Shaping a minibinder against a Bacilli thioesterase domain-containing protein

The surface covered by the binder comprised several neighboring strands, a lysine-bearing turn and a short helix near the C-terminus of the target, a thioesterase domain-containing protein from Bacilli. All structures and binding effects described here were computed, not measured.

Target sequence: MSQNVGAIQDDYPEDFAWCYGCGRLNKDGYHFRTYWSGDETETVYNPREEHIAIPGFVYGGLIGAIVDCHGTGSASLALHRKNGFEPGSGEAPPRFVTGSLHVDFLKPTPQNVELKVIGKVEEIHPKKWKVVSEVYAGDVLCAKGEVIAVVMPSTFASK

Starting binder sequence: GYPNMVVALFEPEDPESLPDLAIEIYYNDDGTITLRVVDDDDQENSKSVTISSDDEIKDALKELFAEFGYLDIDLDGEDAENLTVVYPN

The two are predicted to dock like this:
């Protein structure tokens, strides 16, 4: 039974909760959820049968998608905490967007294995954060990620 | 129409001294380019200019940045690391 009730994407404002990766309101999306696990960030996901590449393996674009949203979610968790808040506090977290996304594939990711992404967050500037991550299928490191996450510029936030 | 723009964030080395800037580059249908620079924490504080070719972008941005206190900005050089083009995930 899942115990990751403190996911940052649960608190994204509704206008910005439609991402195909982590948008809780996008019924067709992955719904990635990122939370604190000690001093690291974590996203857990069980790929669906249709998330297939060649038979036996998970689509590599899914690995790209989970690293991406884990990165922006991890930066949001860290800045939110820096501002004195935790997920579920009632305060809307800062919304991050992606400046760069890098994935190194190390081993093919087997189907029907739970994925766990573990991240570490570094503030580069107040609005620019780096997230380095590792993607595990079970105990096996399958990919490494790096995301430059930026607080959503006013251009995208204004109406 | 669809938006035909690039958005970036510039964050100063010393955020206490100078504002964070949102940079917008619009590629207009008539072939001109509109550059808009915005104080990212005060959206009413913006400056813009329309130019005729991409060769002019660097110098035009330098002038716009100067209006926000950024003297001698070098977006192809030492200041490039502080500029991040963003994708709206």

At the start, binder V7, L9, T84, V86 and P88 covered a largely nonpolar patch including target V97, V150, P153 and F156. Binder D20, D40 and D41 formed salt bridges with target K127, while binder Y87 and N89 hydrogen-bonded to target T98. Each round applied swaps to the best binder so far, the incumbent.

In round 1, D20Q/A22F was predicted to be highly unfavorable for binding. Binder D20 had paired with target K127, and A22 had only grazed target P153, S154 and T155. The variant could not be placed reliably, so the lost charge and crowding by the ring remained only possible causes.

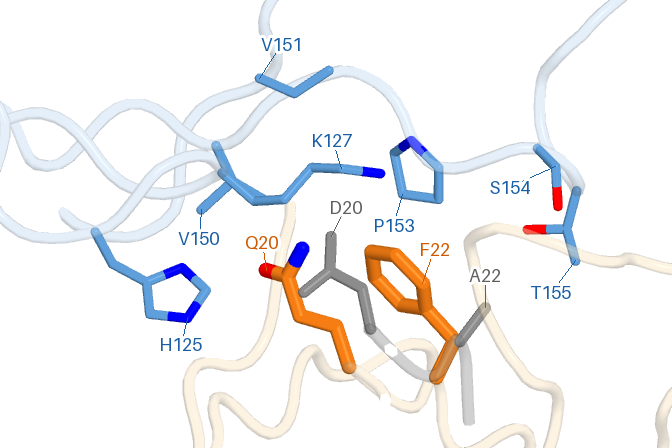
D20Q/A22F near target K127 and P153, with old side chains gray, new ones orange and target residues blue. Each close-up shows one of several predicted models, with close polar atoms joined by dashes; only those that persist from model to model count as bonds in the text.

In round 2, E11I/D54E favored binding in the model and became the incumbent. Binder loop residue 11 gave up hydrogen bonds to the backbone of target K127 and K128, and instead packed against both lysines and H125. Helix residue 54 made no lasting contact, which suggested, without proving, that isoleucine was responsible.

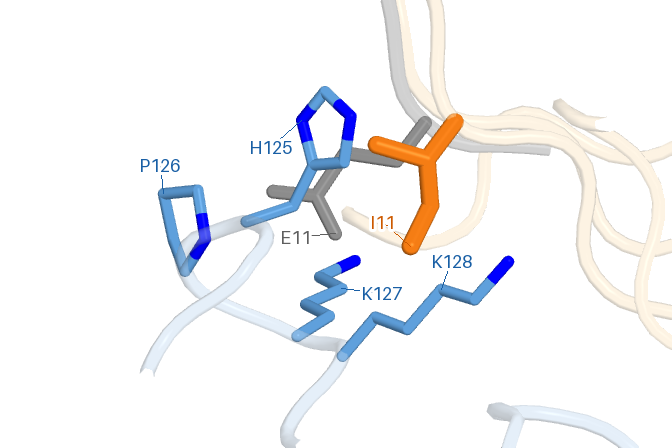
E11I beside target H125, K127 and K128.

Round 3 predicted that, should D40E/D41P be adopted, the target would be held much more weakly. Both loop aspartates had paired with target K127, and D40 had also hydrogen-bonded to target S154. No dependable complex emerged, but a longer acid beside a rigid, uncharged proline may have disrupted this arrangement.

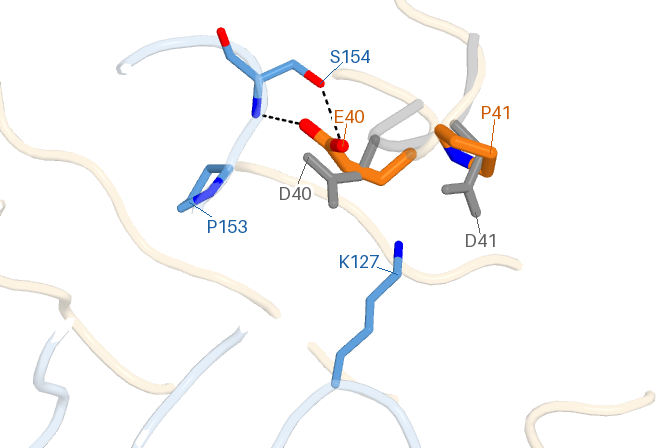
D40E/D41P beside target K127 and S154.

Once A8T/A22V was made in round 4, the binder was expected to grip far more tightly, and both swaps were kept. The two strand alanines had made little or no contact, whereas T8 and V22 both rested against target P153, plausibly filling space beside its ring. Binder V6 also replaced V7 against target P153 and T155, suggesting that the first strand had shifted.

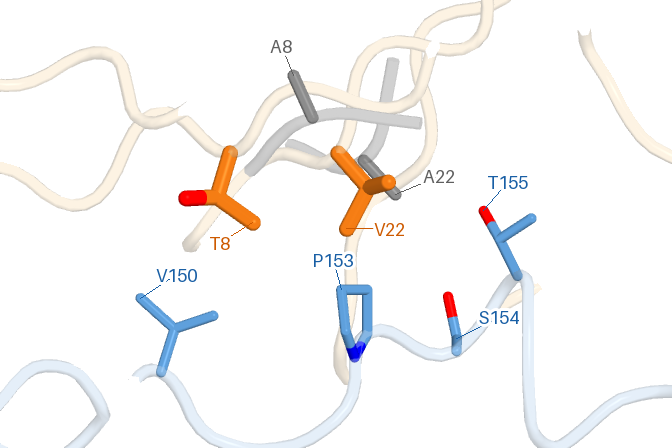
A8T/A22V near target V150, P153 and T155.

In round 5, V6E/I11L was computed to be strongly unfavorable. Binder I11 by now only brushed target H125, and leucine restored packing there and on K127 and K128. However, E6 lost valine's contacts with target P153, T155 and F156, probably because a charge suited that nonpolar patch poorly.

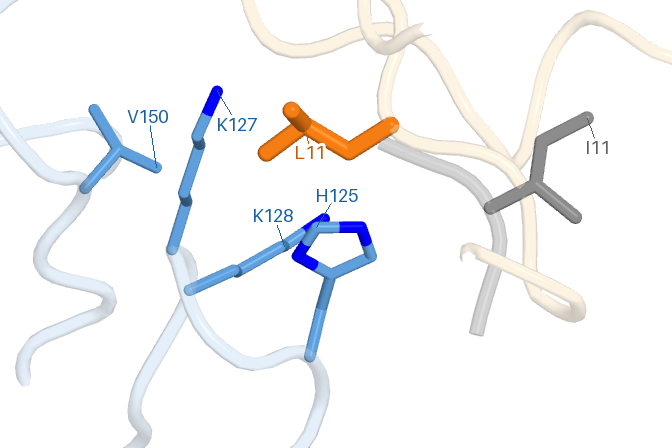
I11L beside target H125, K127 and K128.

In round 6, D41L/V85L within the binding region strongly disfavored predicted binding. Leucine at binder position 41 could not keep the salt bridge to target K127, while strand residue 85 skimmed target T98 and G99 both before and after. The missing charge pair was the likelier cause.

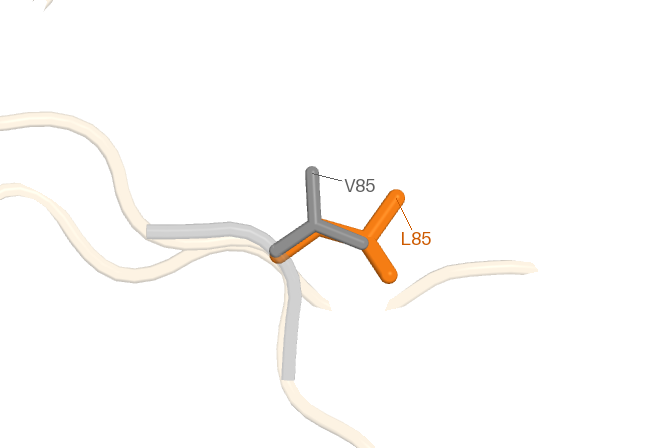
V85L, with no target residue close enough to be drawn.

In round 7, adopting I11L/V86F was predicted to leave the target much more weakly held. Binder L11 packed against target H125 and K127, while loop residue 86 exchanged target V150 for F156. Binder Y2, P3 and V6 each lost a contact, so the large ring may have displaced its neighbors, although I11L could not be excluded.

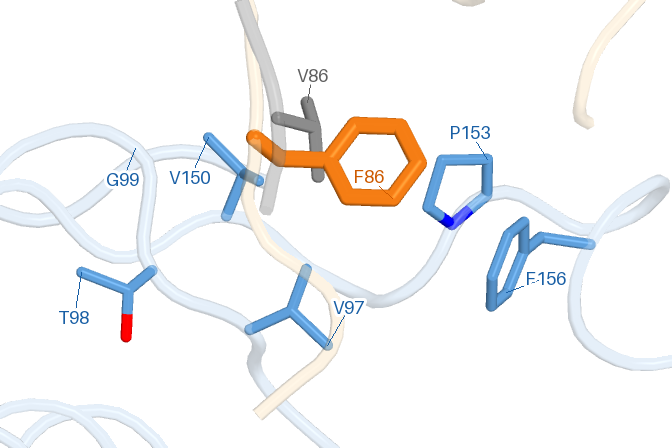
V86F among target V97, V150, P153 and F156.

With Q43R/Y87F made in round 8, the modelled grip was looser than the incumbent's. Binder R43 gained hydrogen bonds to target S154 and T155, but residue 87 lost its backbone hydrogen bond to target T98. Side-chain changes could evidently disturb backbone pairing, and that loss may have outweighed the gains.

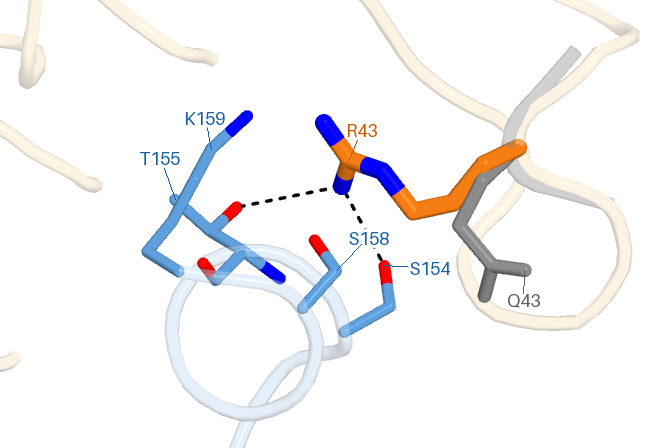
Q43R beside target S154 and T155.

In round 9, V6L/I11V was predicted to be very unfavorable. Binder L6 kept target P153 and F156 but lost T155, and binder P3 and T8 lost packing too. Residue 11 remained marginal at target H125. Valine's compact, strand-favoring shape may have mattered at position 6, beyond simple hydrophobicity.

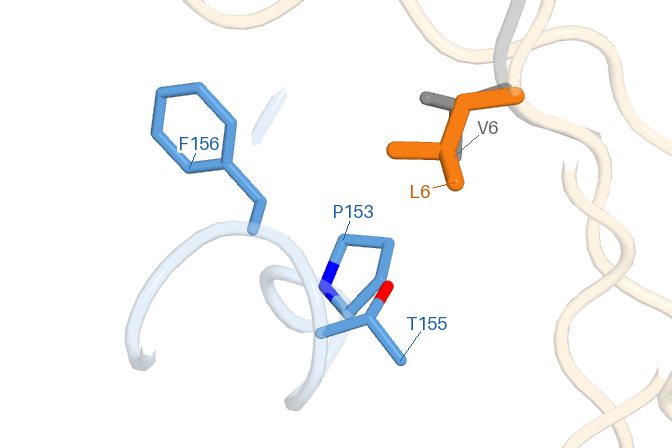
V6L beside target P153, T155 and F156.

In round 10, V22E/E24D in the binder's second strand heavily disfavored computed binding. Both new acids hydrogen-bonded to target T155, but the packing of V22 against target P153 and of E24 against T155 disappeared. Polar bonds were apparently a poor substitute for close packing here.

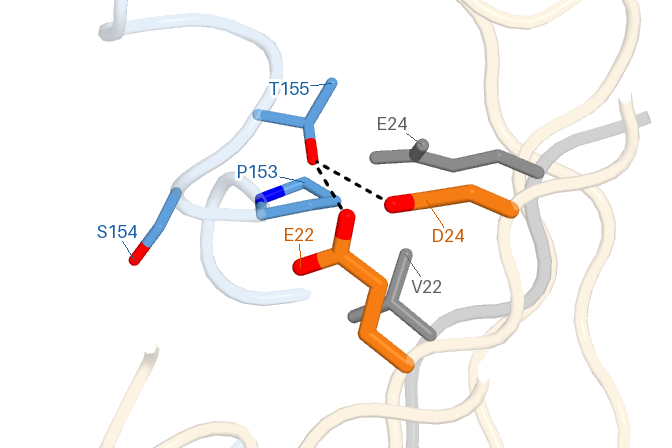
V22E/E24D beside target P153 and T155.

Round 11 predicted that, with F10L/D14K adopted, the target would be held more tightly, and this variant became the incumbent. Binder loop residue 10 kept target H125 and K127 but released V150, while K14 just reached H125, where D14 had made no stable contact. Elsewhere, binder V38 met target T155, and D40 and Q43 gained hydrogen bonds to target S154, although Y2, P3 and V6 lost contacts. The benefit may have come from this resettling, and neither swap could be credited alone.

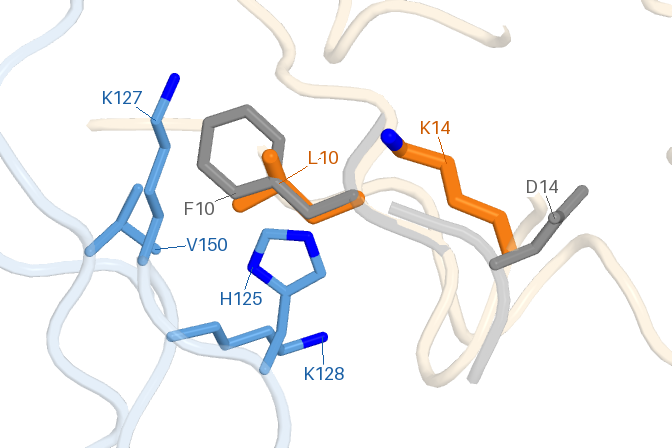
F10L/D14K near target H125, K127 and V150.

After Y2F/N89K in round 12, the binder was expected to grip more loosely. Binder F2 found a new contact with target K159, but the terminal K89 lost asparagine's hydrogen bonds to target D68 and T98. It packed there instead and brought a positive charge near target R95, a plausible source of repulsion.

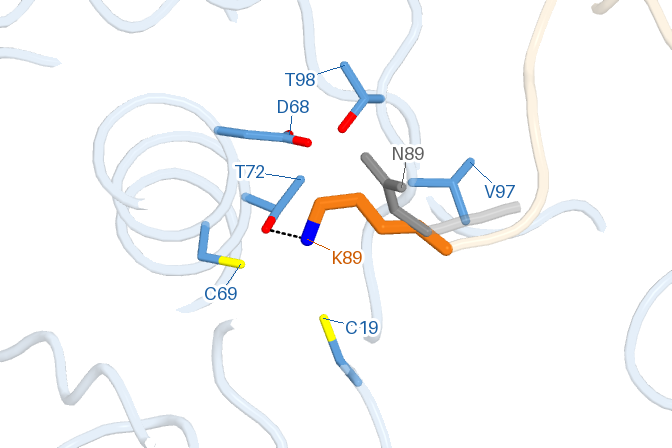
N89K near target D68, T72 and T98.

In round 13, D41E/Q43L was neutral for predicted binding, and the incumbent stayed. Binder E41 preserved the salt bridge to target K127, suggesting that charge mattered more than length there. L43 traded a hydrogen bond to the backbone of target S154 for added packing against T155.

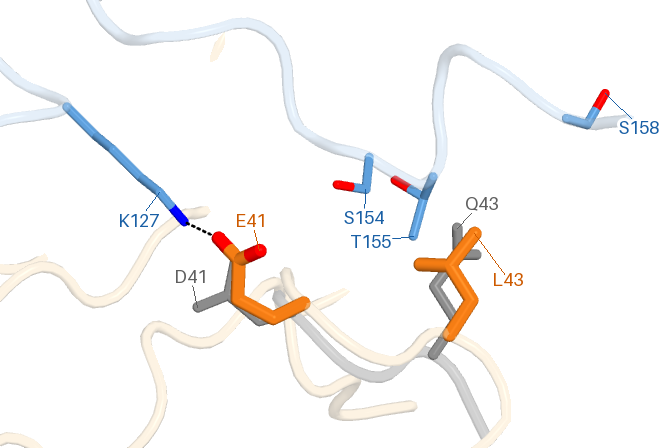
D41E/Q43L near target K127, S154 and T155.

In round 14, L10Q/K14H disfavored binding in the model. Binder Q10 retained target H125 but lost K127, and H14 lost lysine's faint contact with H125. Polar glutamine probably covered the hydrocarbon stem of K127 less well than leucine or phenylalanine had.

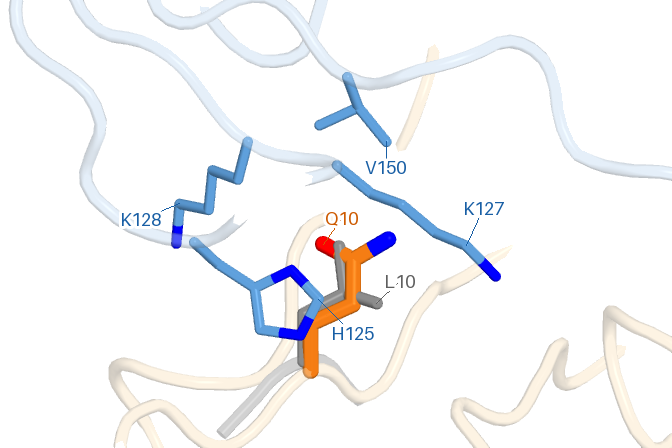
L10Q beside target H125 and K127.

Had D20E/Q43L been adopted in round 15, the predicted hold on the target would have weakened. Binder L43 again lay against target S154 and T155, and E20 kept aspartate's contacts with target H125 and K127. However, binder D41 lost its salt bridge and E24 its packing on target T155. The longer acid may have unsettled the cluster around K127.

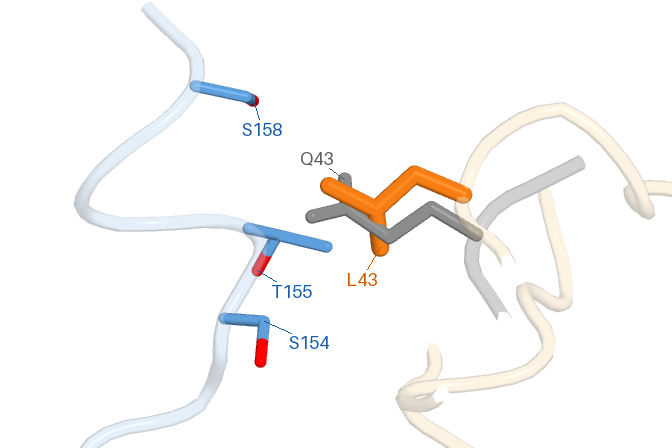
Q43L beside target S154, T155 and S158.

Once P12F/Q43S was made in round 16, the computed grip was far looser. Binder loop residue 12 moved from target I124 to H125, and the short S43 no longer reached target S154. Backbone hydrogen bonds from binder E81 to target K128 and from Y87 to target T98 also vanished, hinting at a wider displacement that either swap could have caused.

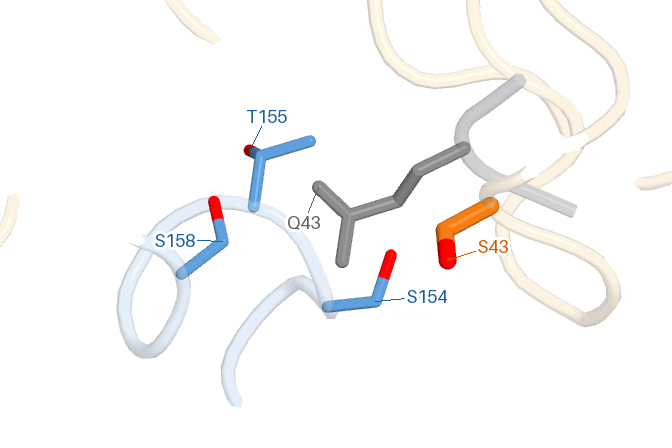
Q43S near target S154, T155 and S158.

In round 17, R36K/Q43L was predicted to be neutral and was not kept. Binder strand residue 36 lost a glancing contact with target T155, and L43 again exchanged a hydrogen bond for packing. A new salt bridge from binder E24 to target K159 brought no evident net benefit.

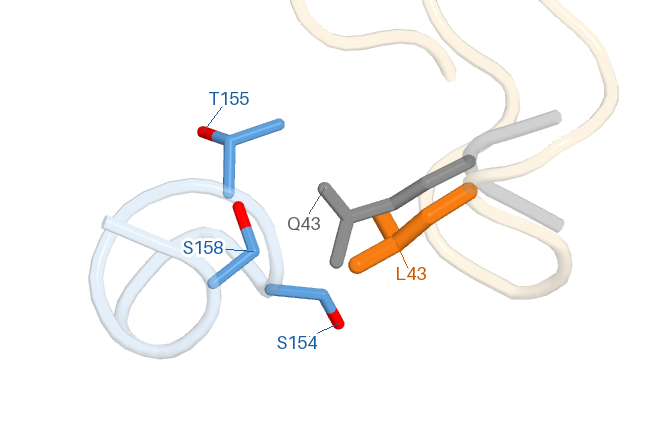
Q43L with target S154, T155 and S158.

The best design overall came from round 11. It carried A8T/F10L/E11I/D14K/A22V/D54E and was predicted to bind far better than the start, with a confidently modelled interface.

Final binder sequence: GYPNMVVTLLIPEKPESLPDLVIEIYYNDDGTITLRVVDDDDQENSKSVTISSEDEIKDALKELFAEFGYLDIDLDGEDAENLTVVYPN

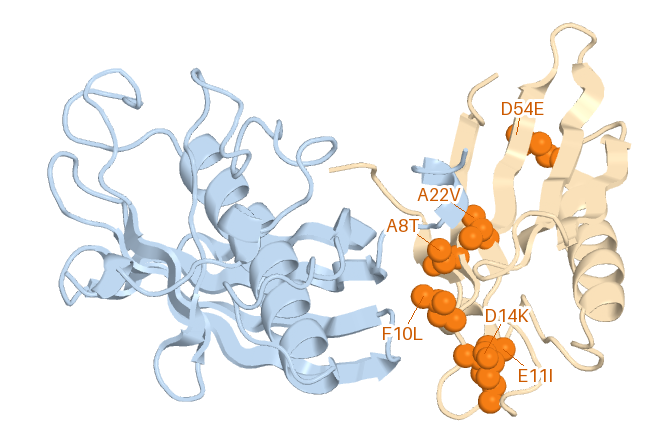
The final complex, with the target pale blue, the binder pale orange and side chains that differ from the start as orange spheres.

The predictions favored compact side chains over target V97, P153 and F156, with valine at binder positions 6, 22 and 86. Around target K127 they favored aspartate at binder positions 20 and 40, either acid at 41 and leucine at 10, with binder P12 resting on nearby target I124. Binder position 43 accepted glutamine or leucine against target S154. The preferred models also kept hydrogen bonds from binder E81 and T84 to target K128, and from binder Y87 and N89 to target T98.

Because swaps came in pairs, the warnings remained inferences. The predictions argued against charge or extra bulk at the three valines, removal of the acids around target K127, a polar residue at binder position 10, and a positive charge beside target R95.